# Substitutions in a minibinder against a 2'-5' RNA ligase

The target was a 2'-5' RNA ligase from an unclassified Chryseobacterium.

Target sequence: MREFTEKDLYELAEKIEEFKAKNSQAIKQPHITIGYQGDIESTNYANQIANRLTESGNNIESIILFSSGNAEDHYSISSAPDNSILVEIFSEK

Starting minibinder: MSKKNEKILEELVASFLSILSSSKNLDAALLFTIWLMKRGVSEEDFDEVAEKLKERAEEIAKELGIAENFEERFEERLKQILNQ

The two are predicted to dock like this:
Amino acid sequence: MREFTEKDLYELAEKIEEFKAKNSQAIKQPHITIGYQGDIESTNYANQIANRLTESGNNIESIILFSSGNAEDHYSISSAPDNSILVEIFSEK
Amino acid sequence: MSKKNEKILEELVASFLSILSSSKNLDAALLFTIWLMKRGVSEEDFDEVAEKLKERAEEIAKELGIAENFEERFEERLKQILNQ
């Protein structure tokens, strides 16, 4: 099972701030949406991320998504259809 | 319907159930699910998958007691996604 470390948290937080800065017109909701696969491993990883982001003062909404992507990366950041930031978590394999 | 689209439909239905069950918010569940459909289904197959999704999602919404004005709300969210 993947572990979400302190280093990972700092990197994710930096990527979120960079995305907000570059996409300010598209991001109009203050919450962060976490999308993940419904398997046990991905759920565990998503819960770790959600917990750490909540501790940092963020409002988190979690949803199950399918994803066809292959992940060298553990996640990607994009705009959600509700104009929140979407952190999309890929399954480990 | 193709095997690929059948798998996508089952994943869409699972996502819809998950979001509706946790949030009790029909509009949010429809919005994210229809968005996922647009992302994963080719333009030529879109109408067929959308009709199947509507049928399956309405069954779930009725079972959970959160189906007021379902068809109108489905069509509104579909229009919203197609206009993004």

All structures and binding changes described here were predicted by computation, not measured.

## Trial 1

E11->G/S18->N/W35->Y was computed to be unfavorable. In the binder's first helix, G11 only grazed the target's F66, while N18 stayed against target I64. In the second helix, the smaller ring of Y35 kept target P81 but lost L86. Nonpolar contact shrank, though no single substitution could be blamed, and the starting design remained the template.

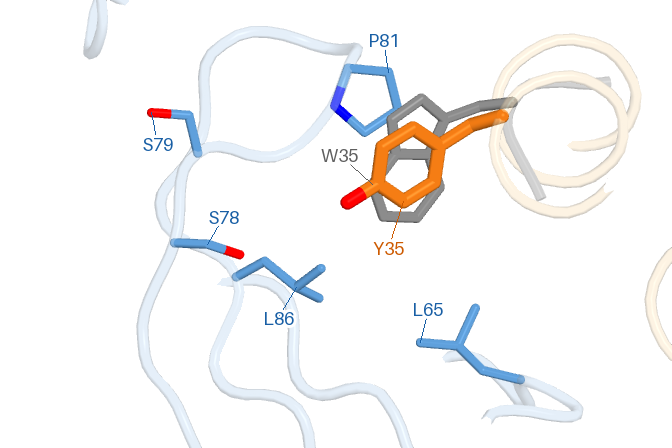
W35->Y near target L65, P81 and L86, with the old side chain gray, the new one orange and target residues blue. Only one of the repeated predictions is pictured each time, with dashes for its possible hydrogen bonds; the text follows the consensus of the predictions, so the two can differ.

## Trial 2

E11->L/S15->Y/I81->L was computed to be strongly unfavorable. The variant could not be placed reliably on the target, leaving its contacts unknown. The binder's S15 had hydrogen-bonded to the backbone of target I64, and a bulky tyrosine may not fit so close to that strand. The template was kept.

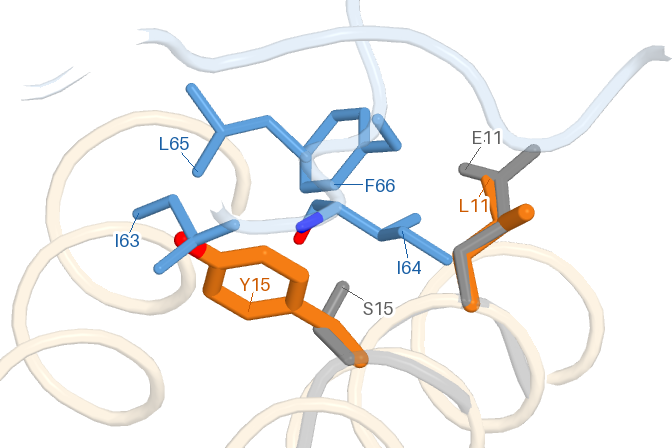
S15->Y and E11->L, laid onto the template's pose, near target I64, L65 and F66.

## Trial 3

The effect of L12->M/F32->R/W35->V was computed to be highly unfavorable, and no trustworthy binding arrangement emerged. In the template, F32 lay against the target's T33, I63, A80, P81 and D82. Putting a charge into this largely nonpolar patch, while also removing the neighboring W35 ring, plausibly disrupted the center of the interface. The variant was dropped.

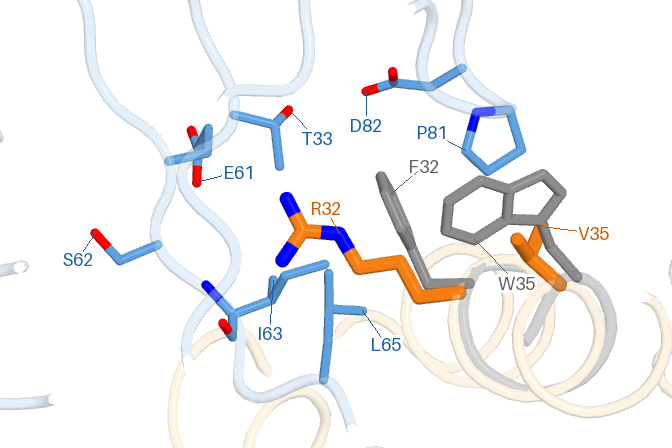
F32->R and W35->V, laid onto the template's pose, near target T33, I63, P81 and D82.

## Trial 4

I19->V/A28->K/G40->N was computed to be favorable and became the template. Where alanine had made no lasting contact, K28 on the second helix formed a salt bridge with the target's E61. N40 settled against target F66, which glycine had only brushed, and V19 preserved the contact with target I63. The binder's S18 also gained a hydrogen bond to the backbone of target I64. Any of these changes could have contributed.

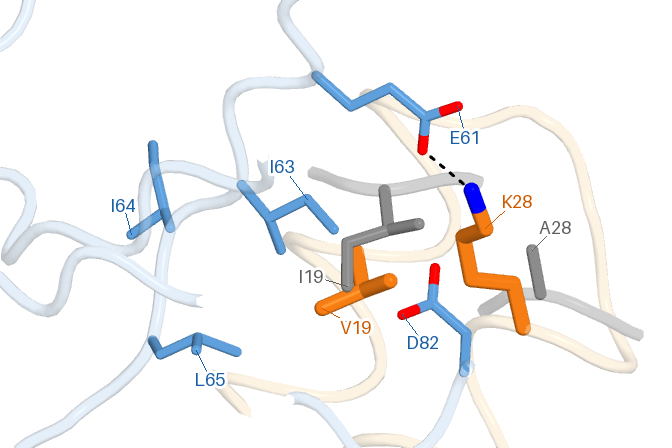
I19->V and A28->K near target E61, I63 and D82.

## Trial 5

E11->D/L12->N/R39->K proved unfavorable in the computation and was discarded. The binder's D11 and N12 both lost hold of the target's F66, and K39 failed to maintain arginine's salt bridge with target E88. Lysine carries the same charge, but its shorter reach may not have suited that pairing.

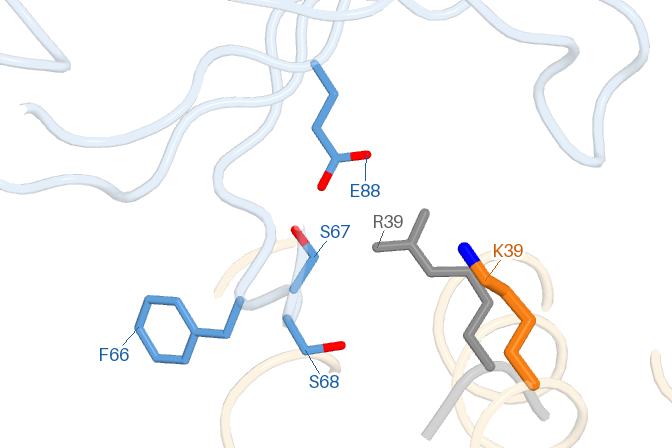
R39->K near target S67, S68 and E88.

## Trial 6

E11->D/S15->N/L36->F was also computed to be unfavorable, so the template stood. The binder's S15 had by now been hydrogen-bonding to the backbone of target F66, and N15 lost that bond. F36 kept target F66 but gave up L65, while D11 scarcely reached F66. The unchanged L12 and N40 also lost their packing against it, suggesting that the binder sat differently around this loop.

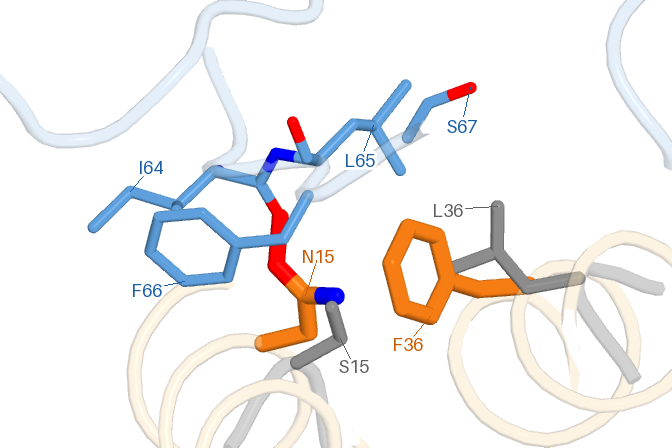
L36->F and S15->N near target I64, L65 and F66.

## Trial 7

L12->I was computed to be essentially neutral and was not adopted. I12 no longer engaged the target's F66, and the binder's L36 lost that contact too. These particular contacts therefore seemed to contribute little.

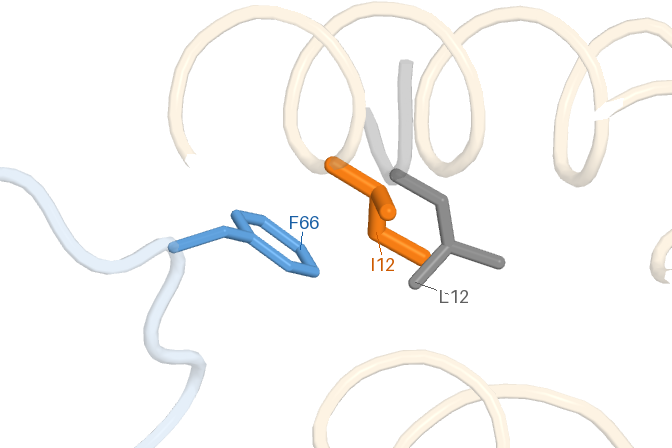
L12->I beside target F66.

## Trial 8

A strongly unfavorable change was computed for L12->Y/K28->D/N40->L, which was set aside. Y12 made no persistent contact, and L40 shifted from the target's F66 to S67. D28 lost the salt bridge with target E61. Reversing the charge near the target's acidic E61 and D82 was a likely cost, although it was not tested alone.

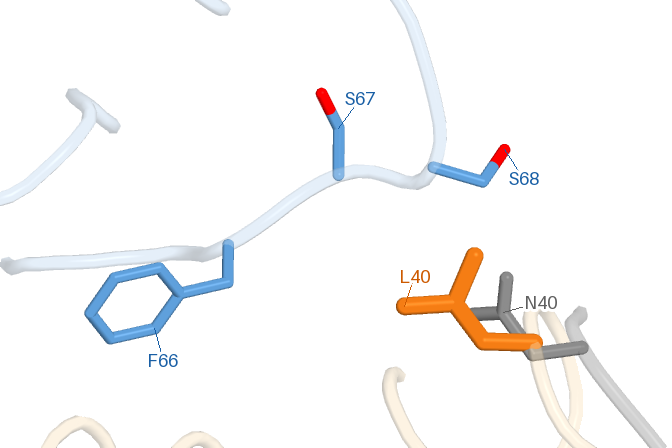
N40->L near target F66, S67 and S68.

## Trial 9

F32->N/R39->L was computed to be very unfavorable, and the variant's position on the target was uncertain. It removed both the binder's central aromatic ring and the charge that paired with target E88. As in trial 3, a polar residue at position 32 accompanied a large setback, but again with another substitution present. The template was unchanged.

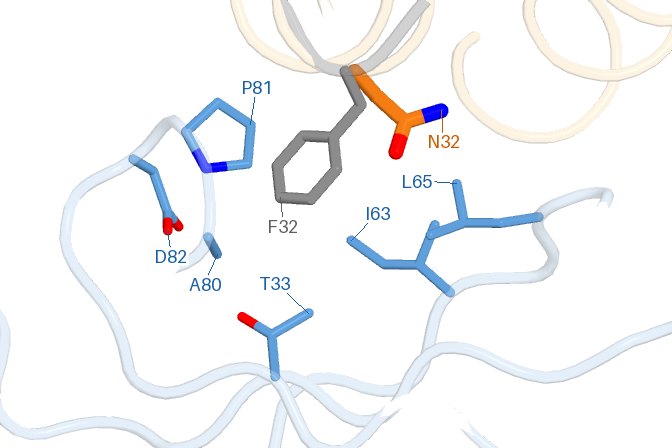
F32->N, laid onto the template's pose, near target T33, I63, A80 and P81.

## Trial 10

On its own, S23->T was computed to be favorable, and it entered the template. Serine at this first-helix position had no stable contact, whereas threonine lightly touched the target's I63. The extra methyl group may have added a little nonpolar surface, but so faint a contact did not fully explain the gain.

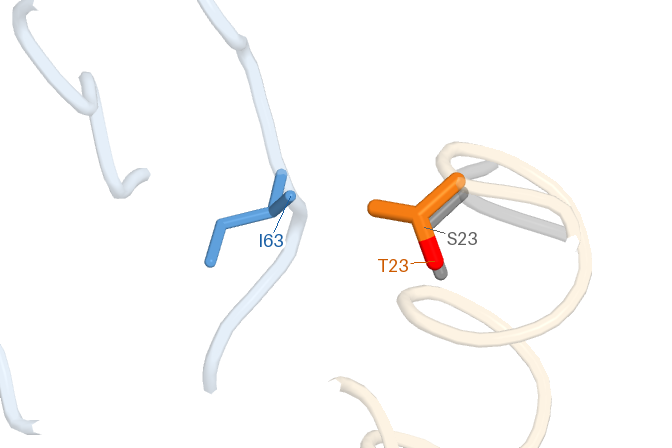
S23->T beside target I63.

## Trial 11

The computation found E11->G/L36->A favorable, and both substitutions were carried forward. The smaller residues retained only glancing contacts, G11 with the target's F66 and A36 with L65 and F66. Elsewhere, binder I8 gained packing against target F66, S15 added a hydrogen bond to the backbone of target I64, and K28 came against target D82. Binder Q84 lost its bond to the backbone of target P81.

Removing bulk may have let the helices seat more closely. E11->G had also been part of the unfavorable trial 1, so its effect could not be judged apart from its partners.

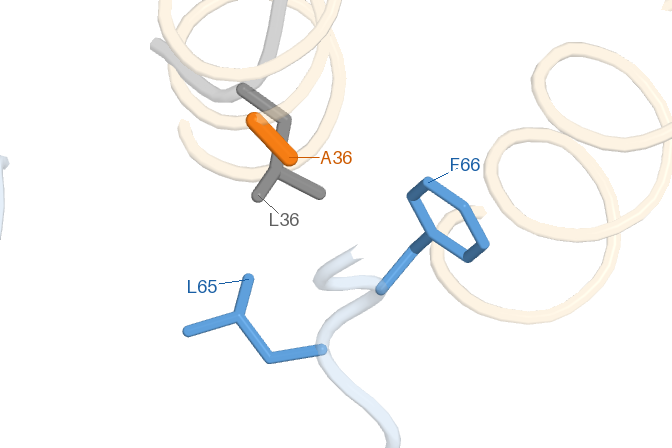
L36->A near target L65 and F66.

## Trial 12

I8->V/A14->Y/K28->R was computed to be unfavorable and was not kept. V8 still met the target's F66, and Y14 made fuller contact with target I64 than alanine had. R28 preserved the salt bridges with target E61 and D82 but lacked lysine's packing against D82. These modest differences did not clearly account for the result.

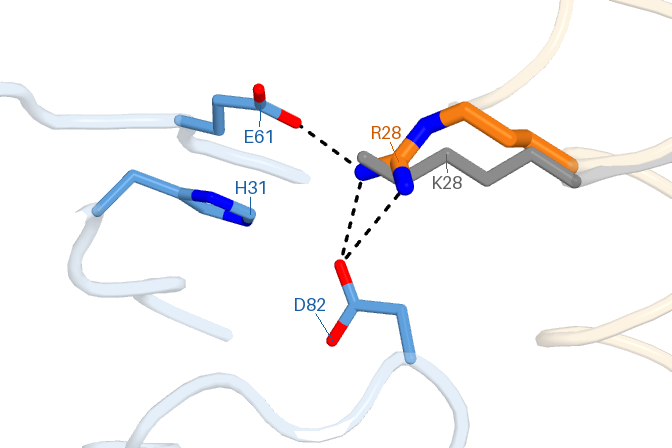
K28->R near target H31, E61 and D82.

## Trial 13

For S15->V/V19->T/W35->F, the computed effect was strongly unfavorable, and the template was retained. V15 lay against the target's L65 and F66 but, lacking a hydroxyl, lost serine's bonds to the backbone of I64 and F66. The more polar T19 only skimmed target I63, whereas F35 kept tryptophan's contacts with target L65, P81 and L86.

Binder N40 also lost its hydrogen bonds to target S68, and K28 its packing against target D82. Renewed contact between binder Q84 and target P81 evidently did not compensate.

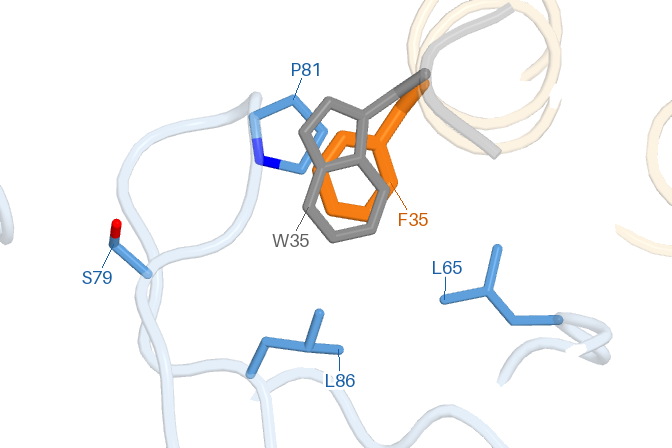
W35->F near target L65, P81 and L86.

## Trial 14

S15->M/S18->F was computed to be unfavorable and was rejected. M15 rested against the target's L65 and F66, and F18 against I64, but both serines' hydrogen bonds to the target backbone vanished. Binder N40 lost its bonds to the backbone of target F66 and S68 as well. Covering backbone polar groups without offering them partners probably cost more than the added nonpolar surface returned.

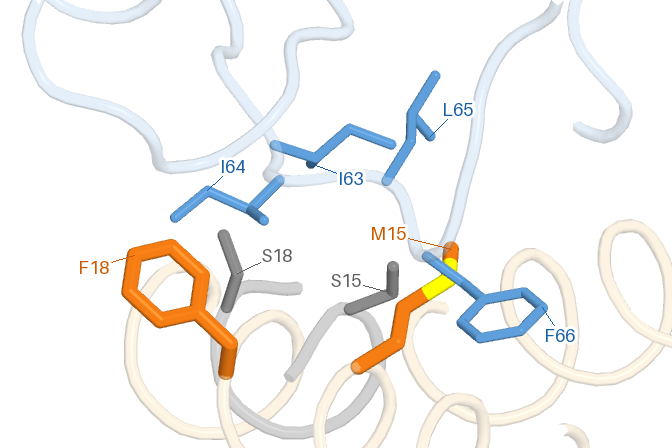
S15->M and S18->F near target I64, L65 and F66.

## Trial 15

No appreciable change was computed for K7->I/W35->Y/Q80->E, and the template stayed. Binder position 7 still only brushed the target's F66, and position 80 remained out of steady reach of the target. Y35 held target P81 while releasing L65 and L86, suggesting that tryptophan's broader coverage was dispensable here.

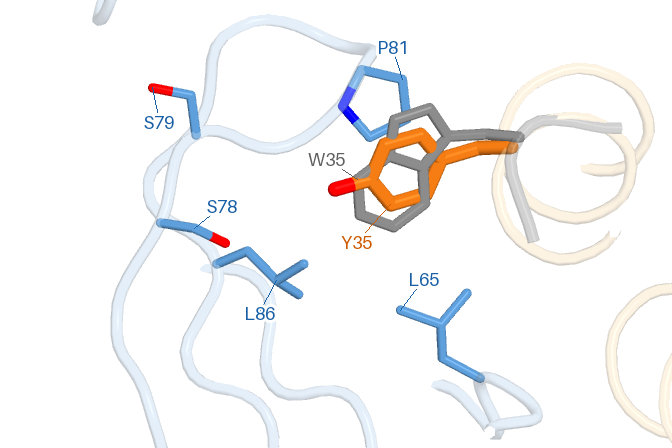
W35->Y near target L65, P81 and L86.

## Trial 16

K7->P/I8->V/S18->T was computed to be highly unfavorable and went no further. V8 kept its contact with the target's F66, and P7 touched that ring as lightly as lysine had. T18 remained against target I64 but lost the backbone hydrogen bond, and binder K28 no longer lay against target D82. Proline, which lacks a backbone NH, may also have distorted the first helix.

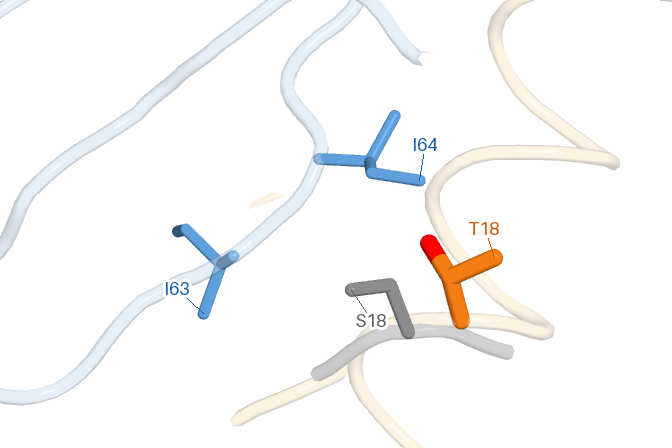
S18->T near target I63 and I64.

## Trial 17

Alone, S18->N was computed to be unfavorable, so serine stayed. N18 kept both the packing and the backbone hydrogen bond with the target's I64, but binder N40 lost its bond to the backbone of target F66. The larger side chain may have nudged the binder out of position. The same substitution could have contributed to the result of trial 1.

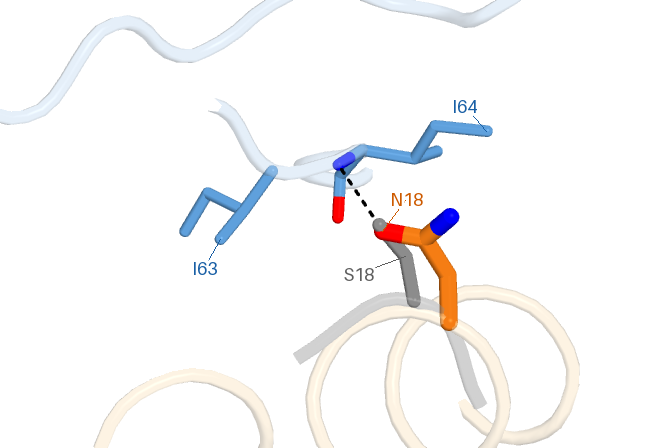
S18->N near target I63 and I64.

## Trial 18

S22->V/N25->S/W35->Y was computed to be favorable and became the template. V22 packed against the target's I63, which serine had only grazed, extending the nonpolar face of the first helix. Loop position 25 made no lasting target contact before or after. Y35 again kept target P81 but not L65 or L86, while binder F32 gained contact with L65. Since W35->Y had also appeared in unfavorable and neutral variants, V22 was a plausible source of the gain, though it was not isolated.

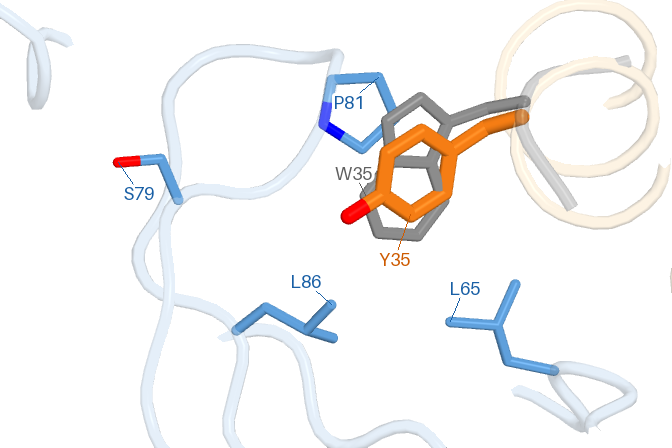
W35->Y near target L65, P81 and L86.

## The resulting design

The variant from trial 18 was the best overall, with a confidently modeled interface and a computed change from the start that was strongly favorable. It carried E11->G/I19->V/S22->V/S23->T/N25->S/A28->K/W35->Y/L36->A/G40->N.

Final sequence: MSKKNEKILEGLVASFLSVLSVTKSLDKALLFTIYAMKRNVSEEDFDEVAEKLKERAEEIAKELGIAENFEERFEERLKQILNQ

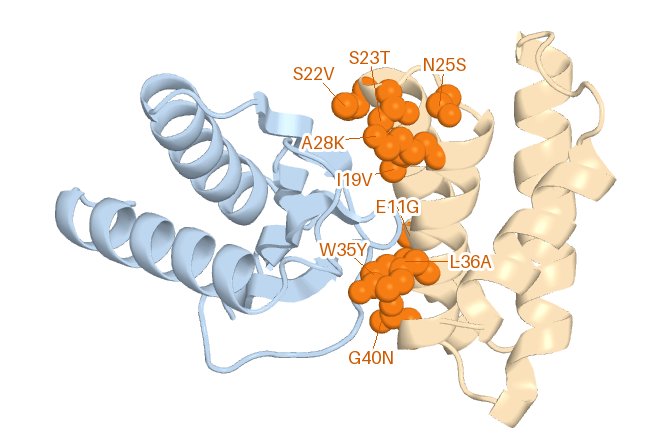
The final complex, with the target pale blue, the binder pale orange and side chains that differ from the start shown as orange spheres.

## What the predictions favored

On the first helix, the predictions favored serines at binder positions 15 and 18, small enough to approach the target's backbone and hydrogen-bond at I64 and, for S15, at F66. Nonpolar residues flanked them, with I8 against target F66 and V19 and V22 against target I63. Threonine was preferred to serine at position 23.

On the second helix, they favored F32 on the patch around target I63, L65, A80 and P81, supported by L31 and an aromatic residue at 35, both against target P81. Positive charges suited the acidic edges, with binder K28 facing target E61 and D82, and binder R39 facing target E88. Binder N40 supplied hydrogen bonds to the target loop at F66 and S68. Small residues at binder positions 11 and 36 were favored together.

The predictions argued against larger side chains at binder positions 15 and 18, polar residues at 32, an acid at 28, loss of arginine at 39 and proline in the first helix. Apart from S18->N, these warnings rested on combined substitutions and remained inferences.